Scientist: What surface of the regulatory protein RecX does this 79-residue minibinder cover?

The target sequence is MAKQLIYTVKEGKSRGAKYCAMQERSQQQLRDKLYDWGLHGDEVEEVISWLISEDFINEERFAQSYVRGHFRQKKWGRLKIKQGLEQKKISTYCIKIGMKEIDNEAYQDTINSLLEKKWKTLKESNQYIKKQKAVRYLLQKGYESDLVWEAIKKLAD

The starting binder is MSRNERIRFYIERYLRELREAQRRGEISSEFSSELEELRRRFEEYLERHGDSEPDDEELRELFREVTKLHHKVSEELSQ

Predicted complex (target, then binder):
């Protein structure tokens, strides 16, 4: 059987720094990695605090990168992005900072674009049902209900 | 930002977040006692080390304890 990896605090700092340098990491991602490396208890806390103090890990930067990537690449709405950040144990403060990466005009343009695309593909003859289906699609992507309903009102002939 | 400035920034932020959780009644009396002790230690540290650069070891130890408490509270709140 392969020998389990067990690293010292010093090795945890060095490997943790490389891990964080590869891409932005949440503190939870780093903590899980340190456990995989055999560190525990106060050892983990020492490595994490040290990496924060040396600026290898920064949850403001993580949140900003997460928000940009998920909005621009995956077209997620704010509610789904927030839920994802909360699942990664990002604080409300850092989530607020990250959400500033979304330009309000770009957000509205994305809602309109997604609704127009979905509306054109729906083969529903009942206008009320067609609106409900289009709205549900955007709600599932995490867009706010009031914004989606307002946008579809302007779209419908 | 220097290392010490960054550490002080994070201590202040974490203590603020813990204080907000305490105000909302979201932390145990045990953690609340730990929080008040750490706040007191940080205030005393700042009074001793006005304009001069202090012993990094004391500040690092304080930061480790604040980070540990912040994580413990985060785990309870996510249950």
């Amino acid at each position: 059987m392969a020998k389990q990896l067990i690293y010292t605090v010093k090795e945890g700092k060095s490997r943790g720094a490389k891990y964080c340098a590869m891409q932005e990491r949440s503190q939870q991602q780093l903590r899980d990695k340190l456990y995989d490396w055999g560190l525990h208890g106060d050892e983990v806390e020492e490595v994490i605090s040290w990496l924060i103090s040396e600026d290898f890990i920064n949850e403001e930067r993580f949140a900003q990168s997460y928000v940009r990537g998920h909005f621009r690449q995956k077209k997620w709405g704010r509610l789904k992005i927030k839920q994802g950040l909360e699942q990664k144990k990002i604080s409300t403060y850092c989530i607020k900072i990250g959400m500033k990466e979304i330009d309000n005009e770009a957000y509205q343009d994305t809602i309109n674009s997604l609704l127009e695309k979905k509306w054109k593909t729906l083969k529903e003859s009942n206008q009320y049902i067609k609106k409900q289906k289009a709205v549900r699609y955007l709600l599932q992507k995490g867009y706010e209900s009031d914004l989606v309903w307002e946008a579809i009102k302007k779209l419908a002939d | 930002m220097s290392r010490n400035e960054r550490i002080r920034f994070y201590i202040e932020r974490y203590l603020r977040e813990l204080r907000e959780a305490q105000r909302r009644g979201e932390i145990s009396s045990e953690f609340s006692s730990e929080l008040e002790e750490l706040r007191r230690r940080f205030e005393e540290y700042l009074e001793r080390h006005g304009d001069s650069e202090p012993d990094d070891e004391e500040l690092r130890e304080l930061f480790r304890e604040v980070t540990k408490l912040h994580h413990k509270v985060s785990e309870e709140l996510s249950q």

Colleague: A mostly helical patch, where target S49, I52 and S53 lie among acidic residues. Binder helices 1 and 3 rest against it. All structures here are modeled, and every effect on binding is a prediction, not a measurement.

Scientist: What does R13I do in the binder's first helix?

Colleague: It is predicted to impair binding severely. Binder R13 forms a salt bridge with target E60 and lies against target Y93. Isoleucine lacks both its charge and its reach, which may explain why no reliable complex emerges.

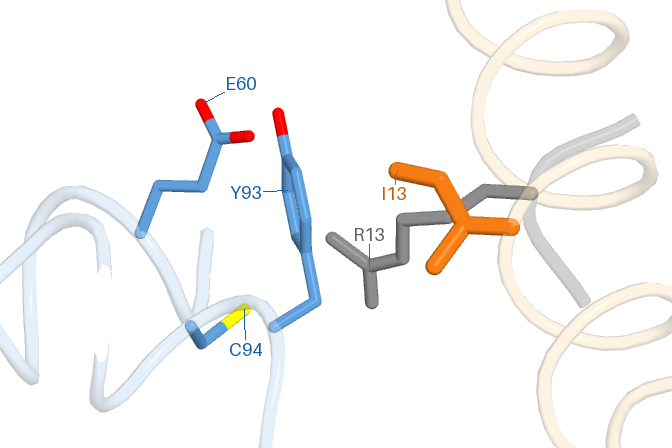
R13I near target E60, Y93 and C94, with the old side chain gray, the new one orange and target residues blue. Dashes in these pictures mark polar contacts in a single prediction; the discussion ignores those that don't recur across predictions.

Scientist: And R6N/F63I/R64Y/K68H?

Colleague: Computed binding goes down. Binder positions 6 and 68 lose salt bridges to target D55 and D42. Binder F63 rests on target S49 and I52, whereas isoleucine only grazes S49. Binder Y64 adds packing, apparently too little to compensate.

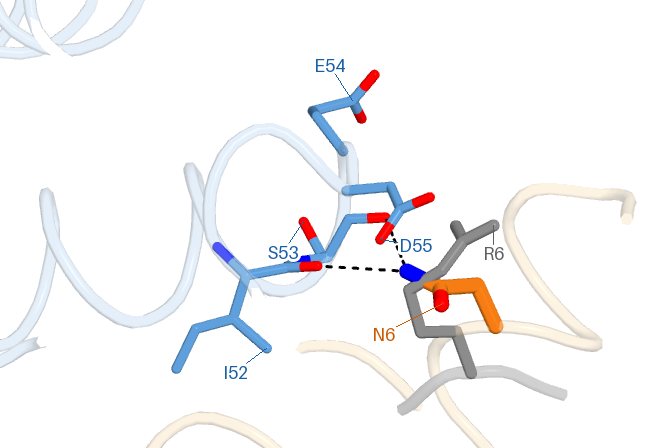
R6N beside target I52, S53, E54 and D55.

Scientist: What about R13K/Y14L/E75T?

Colleague: Predicted affinity decreases sharply, and the binder's placement becomes uncertain. Lysine keeps the charge at binder position 13 but lacks arginine's flat tip, and leucine cannot reproduce binder Y14's hydrogen bond to target Q27. The changes' effects cannot be separated.

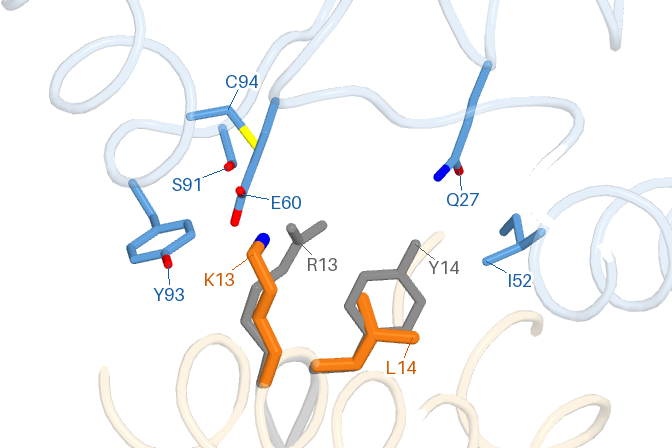
R13K/Y14L overlaid on the incumbent's pose, near target Q27, E60 and Y93.

Scientist: How does R13A fare?

Colleague: It is strongly disfavored by the calculation, with no dependable docking. Alanine is presumably too short to reach target E60 or Y93. Together with R13I, this suggests that losing arginine matters more than any awkwardness in isoleucine's shape.

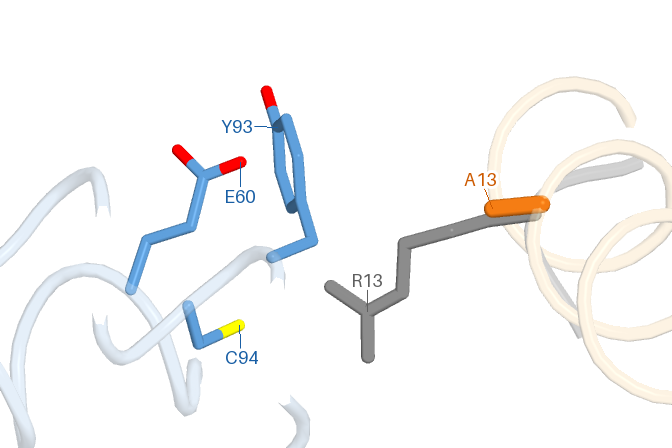
R13A near target E60, Y93 and C94.

Scientist: What happens with R3E/Y10F/R64V/E75D?

Colleague: Computed binding goes far down, leaving no trustworthy arrangement to inspect. Binder R3 pairs with target E54, so glutamate could turn attraction into repulsion. Altered packing of binder positions 10 and 64 against target I52 and E46 could also contribute.

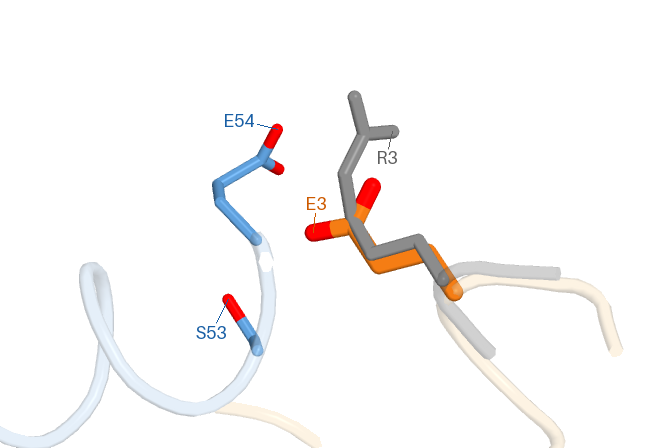
R3E beside target S53 and E54.

Scientist: And E17Y/R60T/F63N/K68R?

Colleague: This design is predicted to diminish binding greatly, and its new contacts are uncertain. It replaces binder E17, which hydrogen-bonds to target S91, and swaps the ring covering target I52 for a small polar group. Either could hurt, even with binder position 68 still positive.

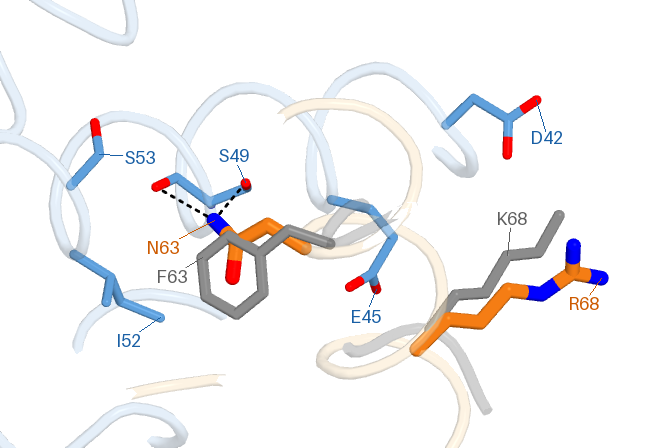
F63N/K68R near target D42, E45, S49 and I52.

Scientist: What does K68N do alone?

Colleague: Predicted affinity decreases steeply, with no convincing bound orientation. Binder K68, on helix 3, forms a salt bridge with target D42 and lies along target E45. Short, neutral asparagine probably suits that acidic patch poorly.

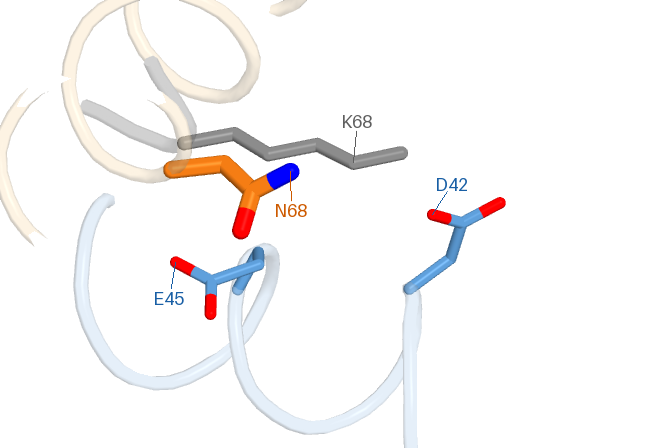
K68N beside target D42 and E45.

Scientist: What about its neighbor, T67V?

Colleague: It is predicted to improve binding, and this design becomes the incumbent. Threonine lightly brushes target E45, I48 and S49, while valine also grazes target R31 and I52. Exchanging a hydroxyl for a methyl plausibly suits the two isoleucines without adding much bulk.

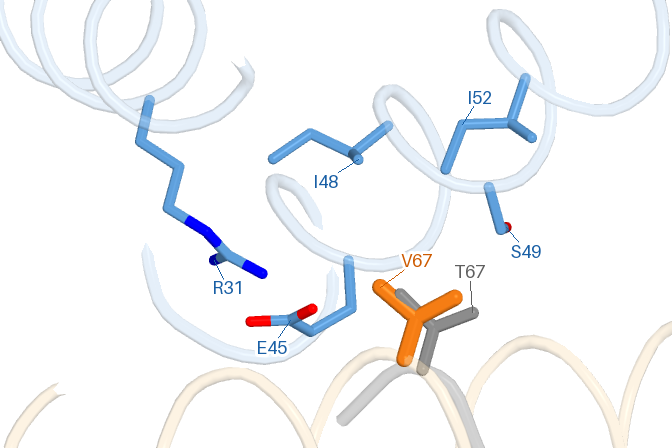
T67V among target R31, E45, I48, S49 and I52.

Scientist: On that background, how does R3Y/R13L/Y14L do?

Colleague: The calculation heavily disfavors it and cannot place it reliably. The changes remove helix 1 side chains that form salt bridges with target E54 and E60 and a hydrogen bond with target Q27, probably a costly combination.

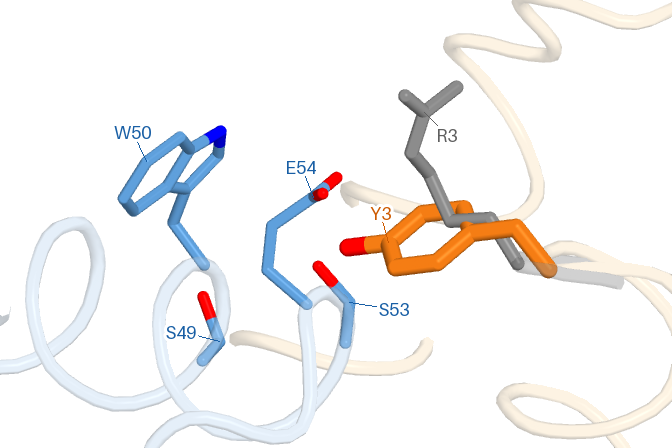
R3Y overlaid on the incumbent's pose, near target S49, W50, S53 and E54.

Scientist: And R24E/F63L/V67I?

Colleague: Computed binding goes down. Binder I67 sits more firmly on target I48 and S49, but binder L63 loses the ring's contact with target I52, and binder R6 stops packing against target S53. Binder position 24 has no stable contact either way, so the repacking seems the likelier cause.

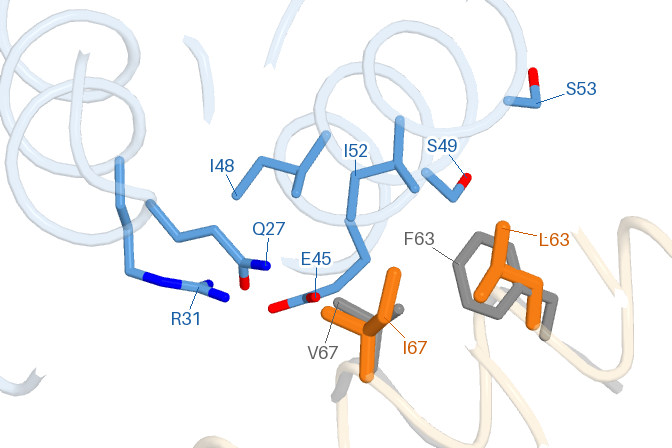
F63L/V67I near target I48, S49, I52 and S53.

Scientist: What comes of F9Y/Q22R/R64K?

Colleague: Predicted affinity increases, and all three changes join the incumbent. Binder F9 only skims target E60 and Y93, whereas tyrosine, with its hydroxyl, hydrogen-bonds to both. Binder K64 touches target E45 as well as E46, and binder Y10 gains a hydrogen bond to target N58. Binder R22 makes no lasting contact. No single change can claim the gain.

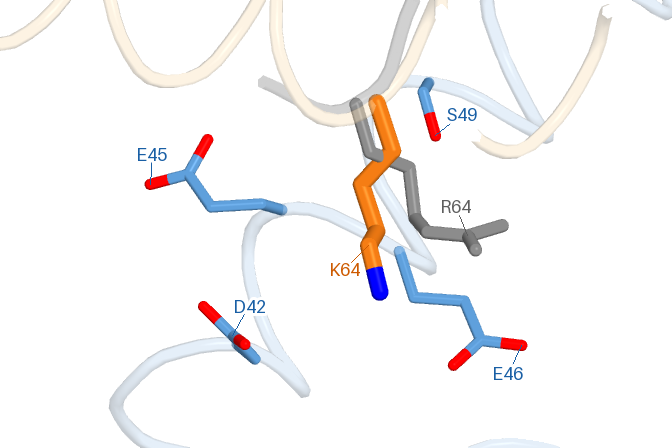
R64K near target D42, E45, E46 and S49.

Scientist: How about N4S/K64R/S74E?

Colleague: It is predicted to impair binding. Restoring binder R64 gives up contact with target E45, while binder Y9 packs less against target E60 and binder Y10 loses its bond to target N58. Binder E74 only grazes target K89, and binder S4 has no steady partner. This fits a preference for lysine at 64 without proving it.

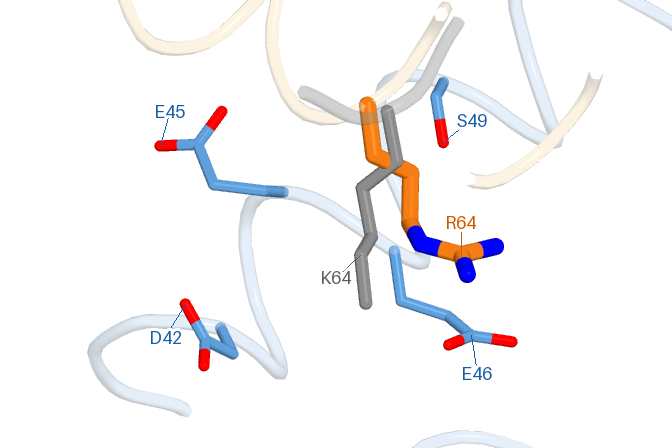
K64R near target D42, E45, E46 and S49.

Scientist: And Y10H/Y14F/R39K/P54V?

Colleague: Computed binding is essentially unchanged, so the incumbent stays. Hydrogen bonds to target N58 and Q27 disappear, but binder H10 and F14 both rest on target I52, and binder E17 bonds to target S91, perhaps an even trade. Binder positions 39, on helix 2, and 54, in a loop, make no consistent contact.

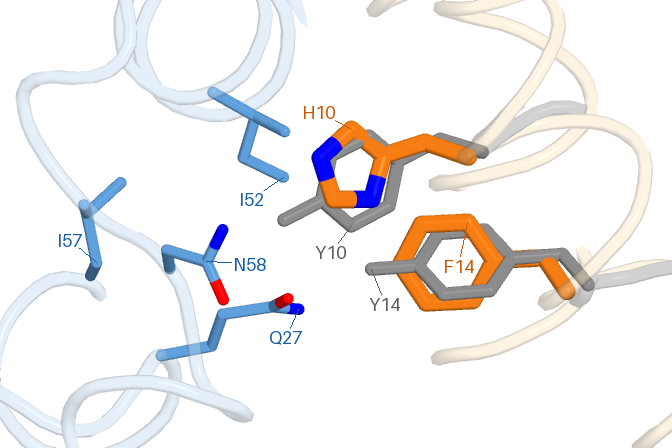
Y10H/Y14F near target Q27, I52, I57 and N58.

Scientist: What does H71Q do on helix 3?

Colleague: Predicted affinity decreases. Glutamine, like histidine, lies against target R31 and hydrogen-bonds to it, so the contacts don't explain the drop.

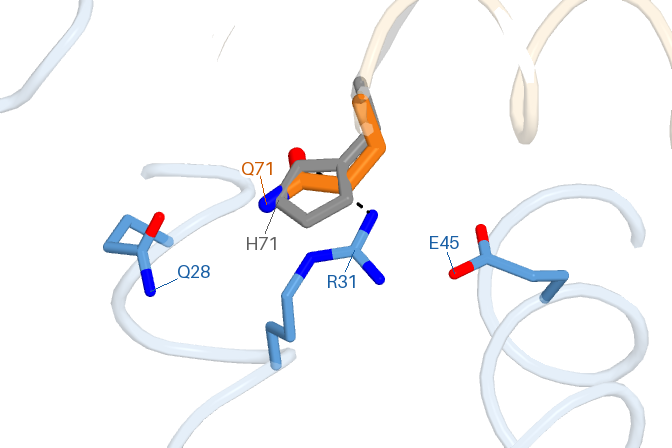
H71Q beside target Q28, R31 and E45.

Scientist: What about Y9F/K68I/E75R?

Colleague: It is predicted to diminish binding substantially. Binder F9 loses the hydrogen bonds to target E60 and Y93. Binder I68 touches target D42 and E45 but cannot form a salt bridge, and binder position 75 loses its faint contact with target Q28. The missing polar interactions are a plausible cause.

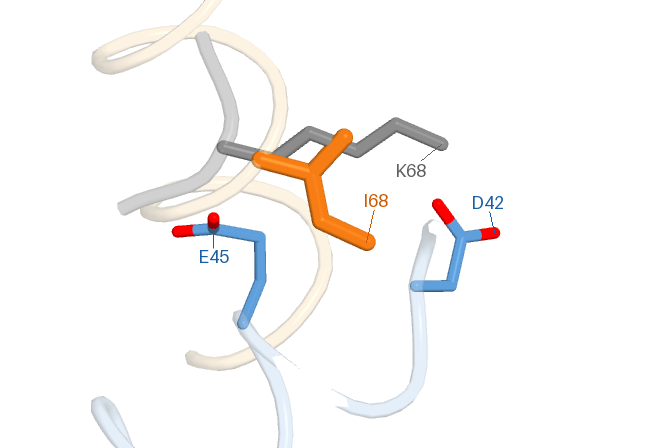
K68I beside target D42 and E45.

Scientist: And Y10H/E17D/R60F/S74M?

Colleague: This design is predicted to boost binding and becomes the incumbent. Two previously unengaged helix 3 positions find partners: binder F60 covers target S49 and W50, and binder M74 meets target S91. Binder H10 stays on target I52, and binder D17 remains a marginal contact. Binder K64 gains a salt bridge to target E46, although binder R13 loses its bridge to target E60 and binder Y9 its bond to target Y93. The added packing may help outweigh those losses.

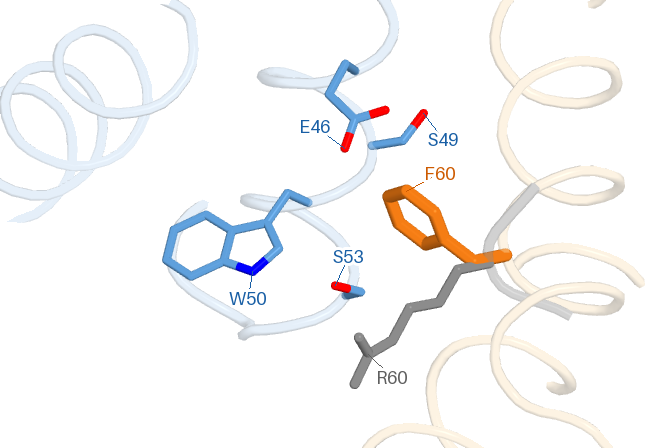
R60F near target E46, S49, W50 and S53.

Scientist: Which design is best overall?

Colleague: That one, with predicted binding far better than at the start. It carries F9Y/Y10H/E17D/Q22R/R60F/R64K/T67V/S74M.

Its sequence is MSRNERIRYHIERYLRDLREARRRGEISSEFSSELEELRRRFEEYLERHGDSEPDDEELFELFKEVVKLHHKVMEELSQ

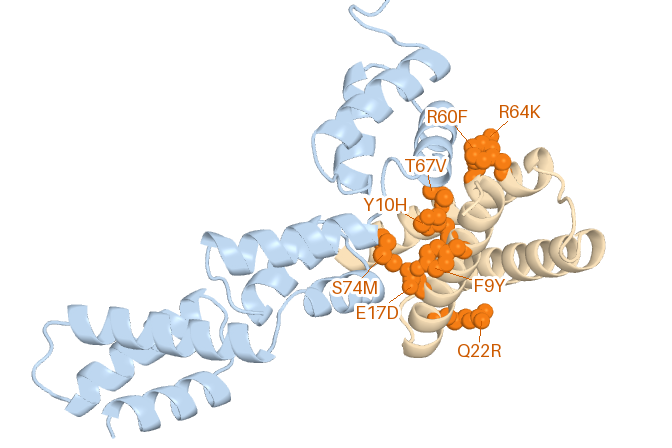
The final complex, with the target pale blue, the binder pale orange and side chains that differ from the start as orange spheres.

Scientist: So what does RecX want from a binder?

Colleague: The predictions favor nonpolar packing around target I52, flanked by long, positive side chains facing the acidic surface. On binder helix 1, that means R3 and R6 at target E54 and D55, a hydrogen-bonding tyrosine at 9, and a ring such as tyrosine or histidine at 10. Arginine is strongly favored at binder position 13, though the best design keeps only its packing against target Y93, so the salt bridge is probably not the whole reason.

On binder helix 3, the predictions favor F63 and V67 over target I52, K68 by target E45, and H71 at target R31. Binder F60, K64 and M74 extend that face. The clearest evidence concerns binder positions 13, 67, 68 and 71, where changes stand alone, while the rest is inferred from combinations. The calculations argue against replacing binder R13 or H71, making 68 neutral and, less certainly, shrinking F63 or reversing the charge at 3.